The target is UPF0250 protein NMB1218.

Target sequence (residues written without a prefix): MTEQKNKTSLIEFPCTFPLKVMGAVHPEFEQAVLDTVRLHAPDTQAHHITTRPSSKGNYTGATVQVKVENQEQLDNIYRALTSHELVKVVL

Starting antibody Fv (heavy chain H: and light chain L:, each numbered sequentially): VH: DVQLVESGGGLVQPGGSRKLSCAASGFTVGDYDMHWVRQAPEKGLEWVAYIKKGTDTTYYADTVKGRFTISRDNPKNTLFLQMTSLRSEDTAMYYCARMLGLDDFDLDDEAVWGAGTTVTVSS VL: DIQLTQSPASLAVSLGQRVTISCRASESLPIRGEGLRQWYQQKPGQPPKLLIYALSILASGVPARFSGSGSGTDFSLNIHPVEEDDIAMYFCQQELPDSATFGGGTKLEIK

The two are predicted to dock like this:
Amino acid sequence: MTEQKNKTSLIEFPCTFPLKVMGAVHPEFEQAVLDTVRLHAPDTQAHHITTRPSSKGNYTGATVQVKVENQEQLDNIYRALTSHELVKVVL
Amino acid sequence: DVQLVESGGGLVQPGGSRKLSCAASGFTVGDYDMHWVRQAPEKGLEWVAYIKKGTDTTYYADTVKGRFTISRDNPKNTLFLQMTSLRSEDTAMYYCARMLGLDDFDLDDEAVWGAGTTVTVSS
Amino acid sequence: DIQLTQSPASLAVSLGQRVTISCRASESLPIRGEGLRQWYQQKPGQPPKLLIYALSILASGVPARFSGSGSGTDFSLNIHPVEEDDIAMYFCQQELPDSATFGGGTKLEIK
Repeated sequence: MTEQKNKTSLIEFPCTFPLKVMGAVHPEFEQAVLDTVRLHAPDTQAHHITTRPSSKGNYTGATVQVKVENQEQLDNIYRALTSHELVKVVL
Repeated sequence: DVQLVESGGGLVQPGGSRKLSCAASGFTVGDYDMHWVRQAPEKGLEWVAYIKKGTDTTYYADTVKGRFTISRDNPKNTLFLQMTSLRSEDTAMYYCARMLGLDDFDLDDEAVWGAGTTVTVSS
Repeated sequence: DIQLTQSPASLAVSLGQRVTISCRASESLPIRGEGLRQWYQQKPGQPPKLLIYALSILASGVPARFSGSGSGTDFSLNIHPVEEDDIAMYFCQQELPDSATFGGGTKLEIK
């Protein structure tokens, strides 16, 4: 009933949102992601994160299932993650 | 060695149909989001359509909806663009492309483009 | 639809100078902050060639005089120093869940 196939869907809050983070191969990477997300979503725990190597092993990917109440909170998480030295891309 | 090779272009009359093919080597088309992008003479790049990896989900630019169909044949490792009701505005070089993809994003993978095939719609 | 506004549309610079090409998305992404953002180079008669992906990562074989950056709705391509081989069209691009939008292009010439 909508003509929005080429538009980005609006997020309905509250929700659990799958943040996709890629960055350095580094022993602290997962903890850095967790700590950074917890700045704005303190209920996020280690079991909410899954990691895997990139196809050639040059990077680490992490998916974080984060509970967010609104767009401003989600945006703050994105900004904090993109500012971290171990993080290359947040999607 | 990854490669995309388009074929099936040529001269077509308005209202006609044409099916483009894109043969892939060095990777499996079903594992990637695969796109068609076109470029009219002396114009910029215009995204046309993509088919999502792992599924039959497809997306189209408004300018081609209802007229073009993207598909793939995984056993033949080939991407297709079926074009119908062609107009002069569809005249362009058509590129097949493997783009990066948002799901399961992999910083080690890069976009791959073919050399293109030209479709000319003219009376 | 999100549109990418690329500027300038064209420019001519001397060899050795710095060039900055800008791209602006028409709105923030409601799902993801910046999307996946690329720069392409295209020379006459050739397909587009990936230069920069994910804002700032150089594609294989791309010289270090190319760089990319950005945040929010804005991202840019920088070339320093400009060389004769850089005469080309440049396109910004953004991948979204349902589309892959290109900017209008920038023609770079050497005067």

All structures and effects described here come from computed predictions of the binding interface, not from measurements.

## Variant 1

With tyrosine in place of L:Pro30 and phenylalanine in place of L:Ile57, the complex is predicted to be about as tight as the starting one. L:Phe57 settles against target Lys88 and Val89, but L:Tyr30 gives up the proline's contact with Thr8, and L:Arg32 leaves Tyr78 as the binder shifts. Gains and losses appear to cancel.

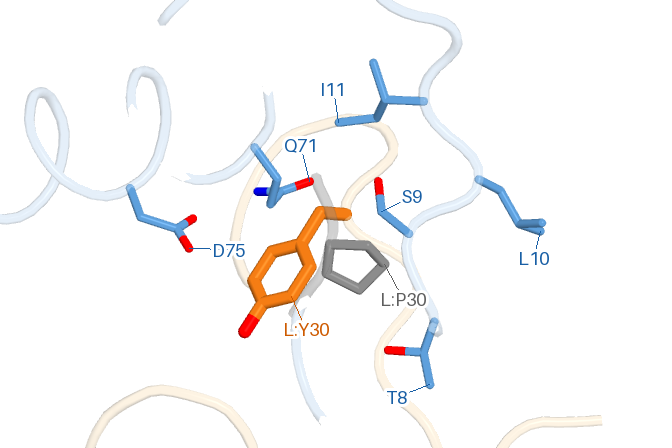
Tyrosine in place of L:Pro30 near Thr8 and Ser9, with the old side chain gray, the new one orange and target residues blue. Here and below, any dashes link polar atoms that lie close in one sampled model; the text counts only contacts that most of the models share.

## Variant 2

The variant with tyrosine in place of H:Asp103 and leucine in place of H:Phe105 is expected to bind about as well as the starting design. In CDR-H3, the smaller leucine keeps target Val89 and Leu91 but loses Met22. A new backbone hydrogen bond from H:Tyr103 to Lys20 may compensate.

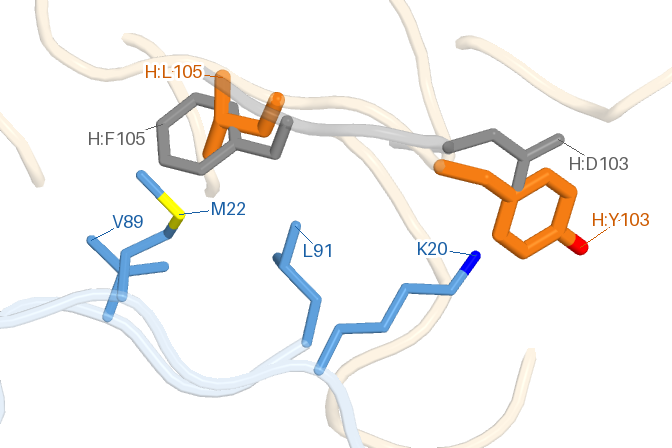
H:Tyr103 and H:Leu105 with Lys20, Met22, Val89 and Leu91.

## Variant 3

Asparagine in place of H:Asp104, leucine in place of H:Phe105 and phenylalanine in place of H:Asp108 together reduce predicted affinity. The aspartate at H:108 hydrogen-bonds to target Ser54, Asn58 and the backbone from Lys56 to Asn58. A phenyl ring cannot, and lies against Met22 instead. H:Leu105 leaves the hydrophobic patch and H:Asp106 releases Ser55, suggesting that CDR-H3 has lost its anchor.

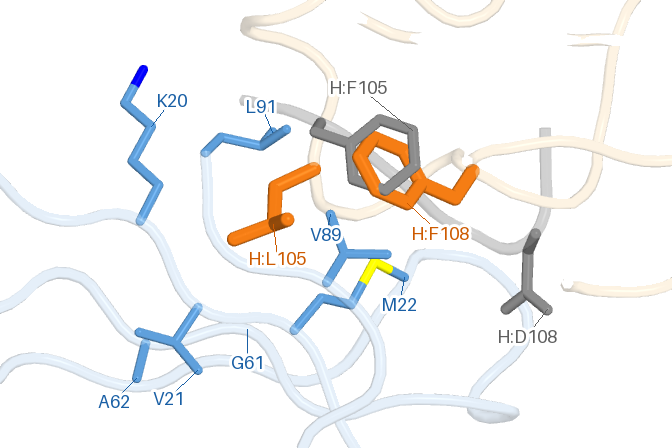
H:Leu105 and H:Phe108 with Lys20, Met22, Val89 and Leu91.

## Variant 4

The predicted effect of tryptophan in place of H:Phe105, tyrosine in place of H:Asp108 and leucine in place of H:Asp109 is much weaker binding. The complex cannot be modelled reliably, so the new contacts are unknown. Losing the H:Asp108 hydrogen bonds is one plausible cause.

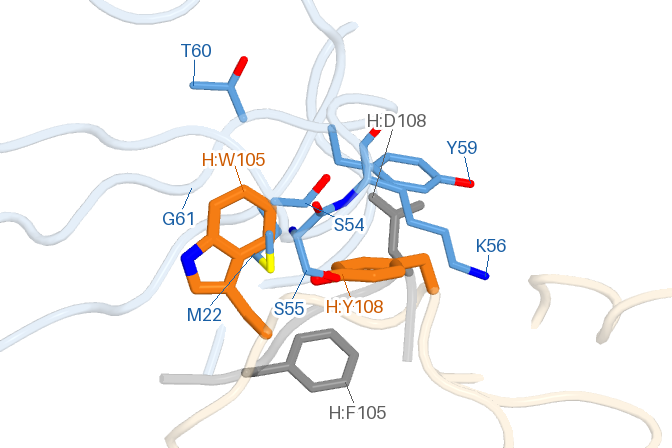
H:Trp105 and H:Tyr108 overlaid on the earlier pose, near Met22, Ser54 and Tyr59.

## Variant 5

Predicted affinity with glycine in place of H:Asp109 and glutamate in place of L:Ile31 stands roughly level with that of the starting design. Both original residues only graze the target. L:Glu31 brings a negative charge near target Asp75, a repulsion perhaps offset by a new salt bridge between H:Glu110 and Lys56.

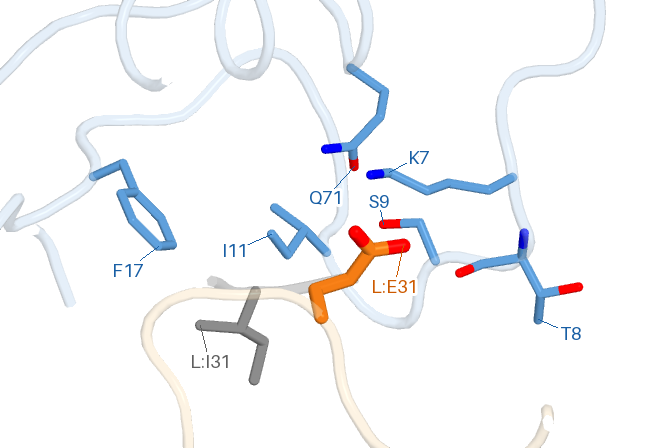
Glutamate in place of L:Ile31, with Ile11, Phe17 and Gln71.

## Variant 6

Next come serine in place of H:Asp103 and asparagine in place of H:Leu107. Predicted affinity worsens. The leucine rests against target Met22, Tyr59, Lys88 and Val89, a largely nonpolar surface that probably suits an amide poorly. Neither new residue holds a contact, and H:Asp106 loses its hydrogen bonds to Ser55.

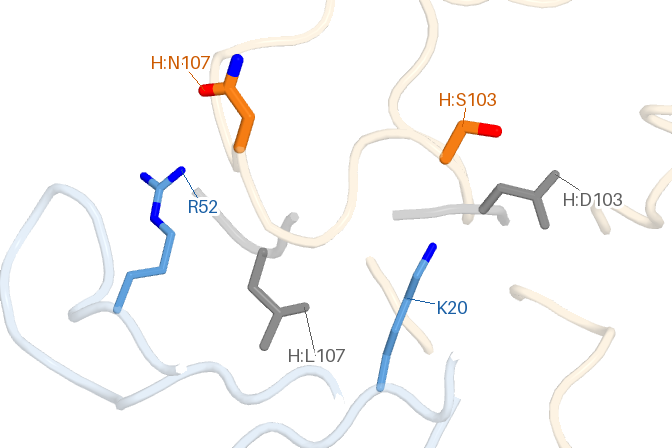
H:Ser103 and H:Asn107 with Lys20 and Arg52, the old binder overlaid on the new pose.

## Variant 7

With glycine in place of H:Thr55 and proline in place of L:Ile31, the complex is predicted to be tighter than the starting one. Where isoleucine only brushes target Tyr78, the compact proline ring sits against both Asp75 and Tyr78 on the helix. H:55 makes no lasting contact in either form, so proline is the likelier contributor, though it is not tested alone. Both substitutions are carried forward.

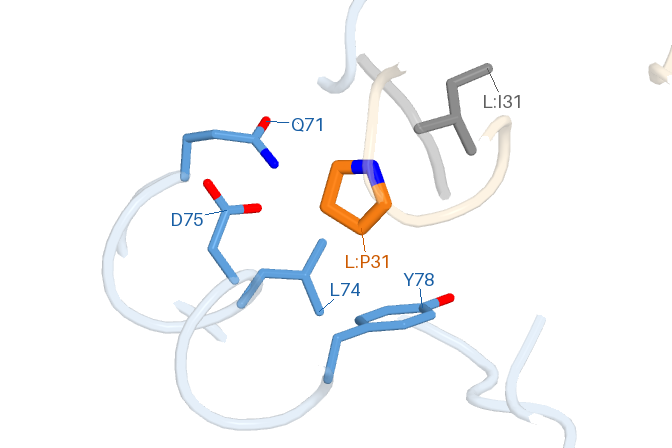
Proline in place of L:Ile31 near Asp75 and Tyr78, the old binder overlaid on the new pose.

## Variant 8

The variant with glycine in place of H:Asp106 and phenylalanine in place of H:Asp108 is expected to bind far less avidly than the best design so far. No dependable model of the complex emerges, plausibly because both side chains that hydrogen-bond to the target's Ser54–Tyr59 loop are gone.

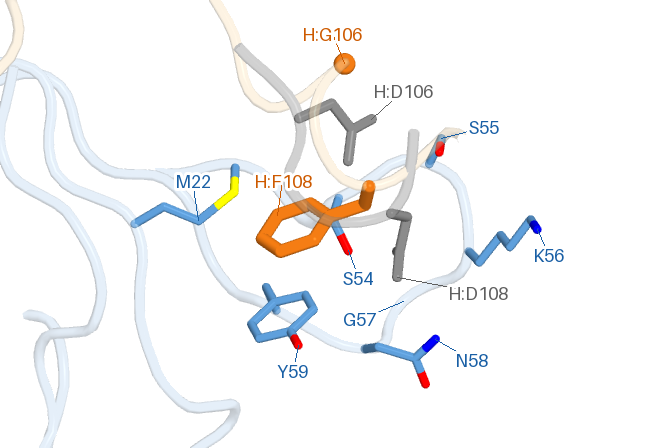
H:Gly106 and H:Phe108 overlaid on the earlier pose, beside Ser54 to Tyr59.

## Variant 9

Threonine in place of H:Asp103 and serine in place of H:Asp108 sharply reduce predicted affinity, and the binder's placement becomes uncertain. H:Asp103 only skims target Lys20, so suspicion falls on H:108. Serine is polar, but probably lacks the reach and charge to replace a carboxylate facing the loop's backbone.

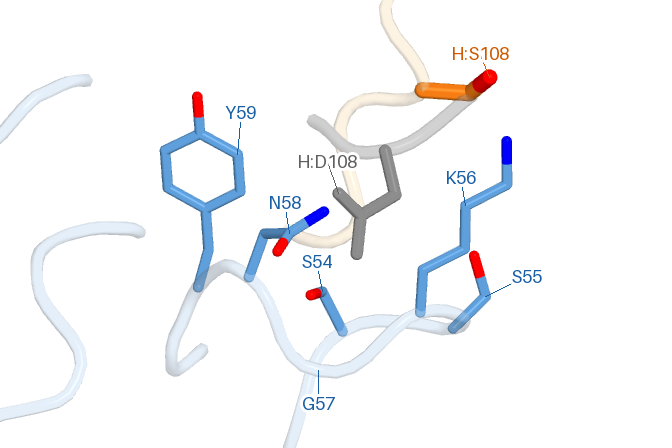
Serine in place of H:Asp108 overlaid on the earlier pose, beside Ser54 to Tyr59.

## Variant 10

The computed effect of alanine in place of H:Asp104, proline in place of H:Leu107 and glutamate in place of H:Asp108 is weaker binding. Alanine removes a salt bridge to target Lys20 present in the best design so far, and proline keeps Met22 and Tyr59 but drops Val89. Glutamate preserves most of the loop hydrogen bonds, though its extra length may contribute to a shift that costs light-chain contacts with Phe17, Tyr59 and Tyr78.

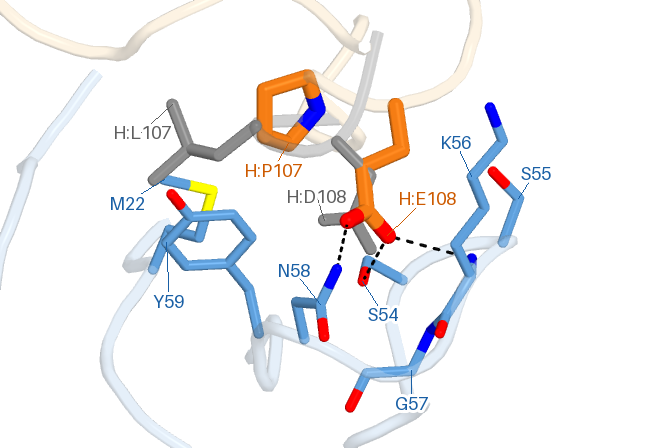
H:Pro107 and H:Glu108 with Met22 and Ser54 to Tyr59.

## Variant 11

Predicted affinity with proline in place of H:Leu107, lysine in place of L:Tyr53 and aspartate in place of L:Pro97 stands above that of the best design so far. Proline again keeps target Met22 and Tyr59, while L:Ala54 picks up Val89 as the binder shifts. L:Asp97 in CDR-L3 newly meets Lys7, a suitably opposite charge, and the framework lysine makes no lasting contact. All three are carried forward. Proline appears compatible with this site, which points to its companions as the trouble in variant 10.

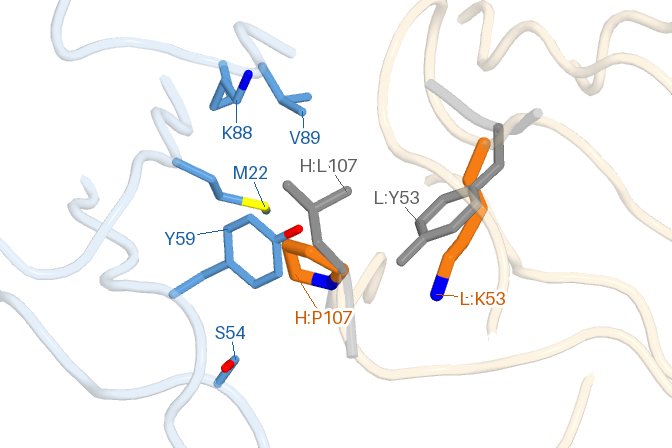
H:Pro107 and L:Lys53 with Met22, Tyr59 and Val89.

## Variant 12

Next come tyrosine in place of H:Phe105, valine in place of H:Asp108 and alanine in place of L:Gly35. Predicted affinity worsens greatly, with no trustworthy binding arrangement. Valine cannot supply the aspartate's hydrogen bonds, and tyrosine adds a hydroxyl to a ring that faces nonpolar target Met22, Val89 and Leu91. Either could contribute.

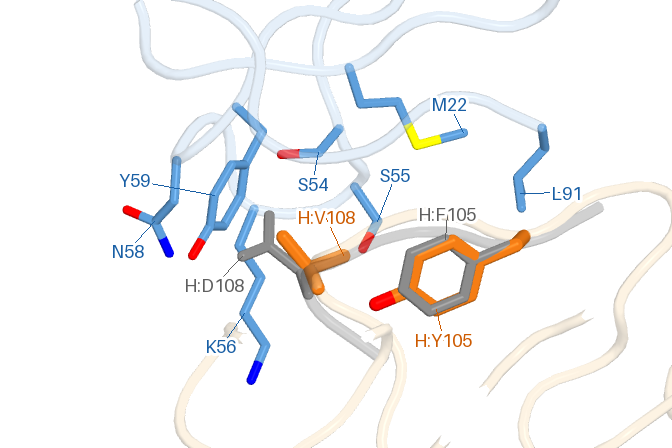
H:Tyr105 and H:Val108 overlaid on the earlier pose, near Met22, Asn58 and Leu91.

## Variant 13

With methionine in place of L:Arg32 and leucine in place of L:Ile57, the complex is predicted to be tighter than with the best design so far. Arginine contacts target Phe17 and Tyr78, whereas methionine also reaches Leu19, Leu74, Val90 and Leu91. A flexible, uncharged side chain probably suits this hydrophobic pocket between helix and strands better. L:Leu57 keeps Tyr59 and adds Lys88 and Val89, so both substitutions may help, and both are carried forward.

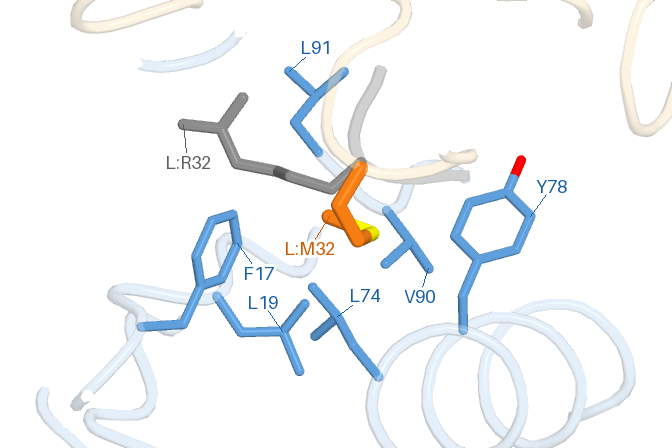
Methionine in place of L:Arg32 among Phe17, Leu19, Leu74, Tyr78, Val90 and Leu91.

## Variant 14

The variant with phenylalanine in place of H:Met99, aspartate in place of H:Gly101 and valine in place of L:Leu55 is predicted to bind less avidly than the best design so far. None of these positions holds a target contact before or after, so the effect seems indirect. H:Leu102 leaves target Leu91 and L:Pro31 leaves Tyr78, although H:Asp104 gains a salt bridge to Arg52.

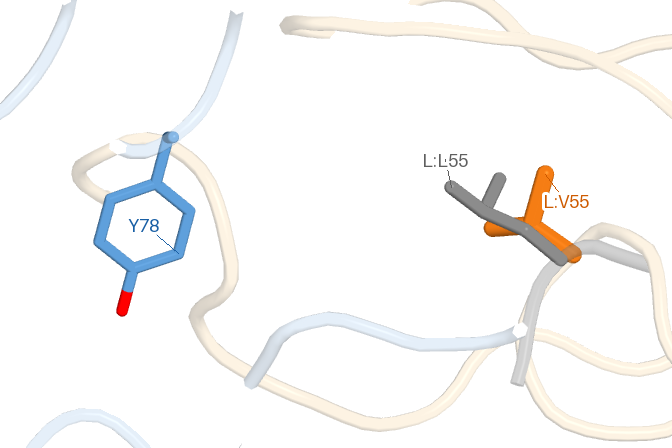
Valine in place of L:Leu55, with Tyr78.

## Variant 15

Phenylalanine in place of H:Met99 and aspartate in place of H:Gly101, now with leucine in place of L:Ser56, reduce predicted affinity. L:56 only grazes target Lys88 either way. H:Leu102 again loses Leu91, suggesting that the shared heavy-chain pair disturbs the shape of CDR-H3.

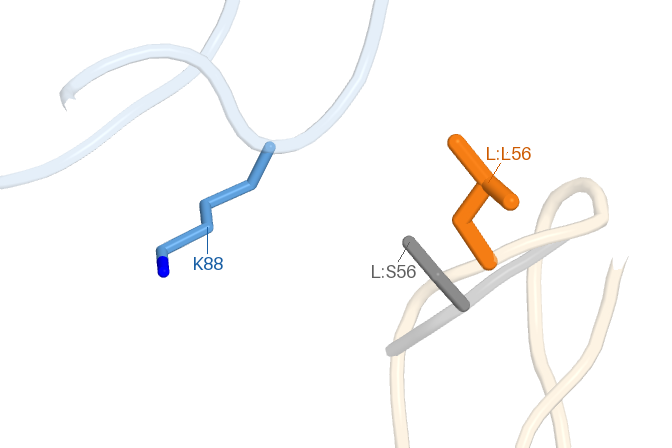
Leucine in place of L:Ser56, near Lys88.

## Variant 16

The expected effect of tryptophan in place of H:Asp108, phenylalanine in place of L:Met32 and leucine in place of L:Gly35 is far weaker binding. The model is too uncertain to show contacts. Losing H:Asp108 could suffice, so whether the L:32 pocket accepts a ring remains open.

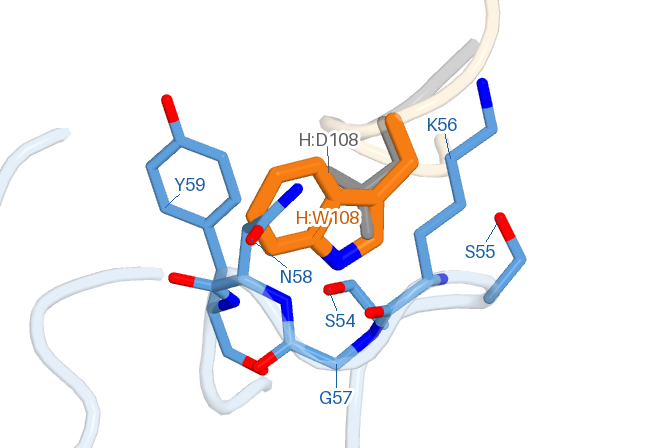
Tryptophan in place of H:Asp108 overlaid on the earlier pose, beside Ser54 to Tyr59.

## Variant 17

Predicted affinity with lysine in place of L:Pro31 and phenylalanine in place of L:Gly35 stands below that of the best design so far. Lysine keeps target Asp75 and Tyr78 but brings positive charge close to Arg79. Phenylalanine gains Thr82, Val89 and Val90, yet the binder shifts and H:Leu102 loses Leu91. Repulsion and displacement may outweigh the added contacts.

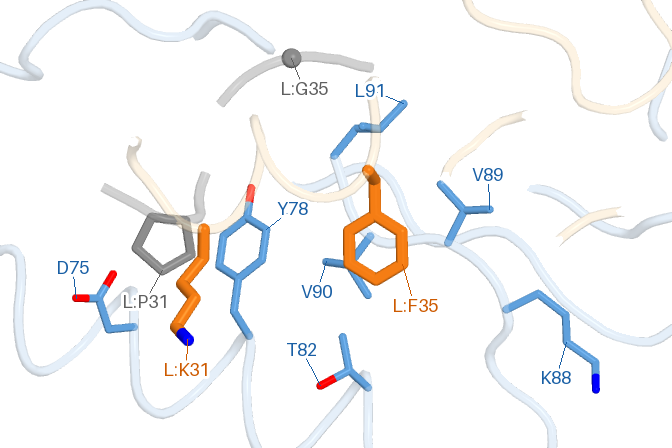
L:Lys31 and L:Phe35 with Asp75, Tyr78, Thr82, Val89 and Val90.

## Final design and target preferences

The best design overall is variant 13, which has a confidently modelled interface and is predicted to bind far better than the start. It carries H:Gly55, H:Pro107, L:Pro31, L:Met32, L:Lys53, L:Leu57 and L:Asp97.

Final sequence: VH: DVQLVESGGGLVQPGGSRKLSCAASGFTVGDYDMHWVRQAPEKGLEWVAYIKKGGDTTYYADTVKGRFTISRDNPKNTLFLQMTSLRSEDTAMYYCARMLGLDDFDPDDEAVWGAGTTVTVSS VL: DIQLTQSPASLAVSLGQRVTISCRASESLPPMGEGLRQWYQQKPGQPPKLLIKALSLLASGVPARFSGSGSGTDFSLNIHPVEEDDIAMYFCQQELDDSATFGGGTKLEIK

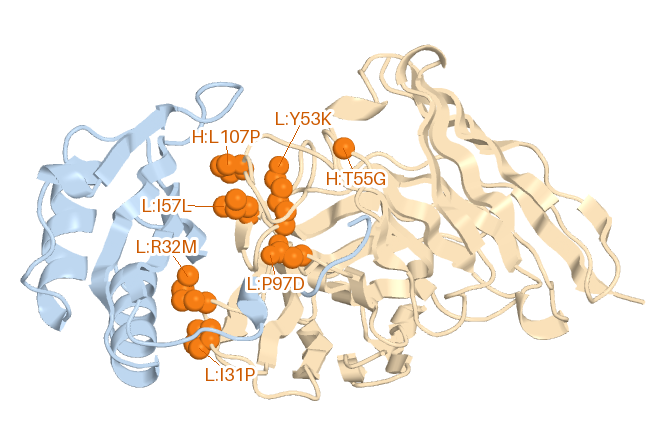
The final complex, with the target pale blue, the binder pale orange and side chains that differ from the start as orange spheres.

The predictions favor a polar anchor beside a broad hydrophobic contact. The target's Ser54–Tyr59 loop wants short hydrogen-bond acceptors, supplied by H:Asp106 and especially H:Asp108. Every variant replacing H:Asp108 fares worse, though always alongside other substitutions.

The surface formed by target Met22, Tyr59, Val89 and Leu91 favors nonpolar partners: phenylalanine at H:105, proline or leucine at H:107, and leucine at H:102 and L:57. The pocket around Phe17, Leu19 and Leu74 favors methionine at L:32, with compact, neutral proline at L:31 against the helix.

The predictions argue against an amide at H:107, a charge at L:31 near Asp75 and Arg79, and changes that pull H:Leu102 off Leu91, such as those combining H:Phe99 with H:Asp101 or L:Lys31 with L:Phe35.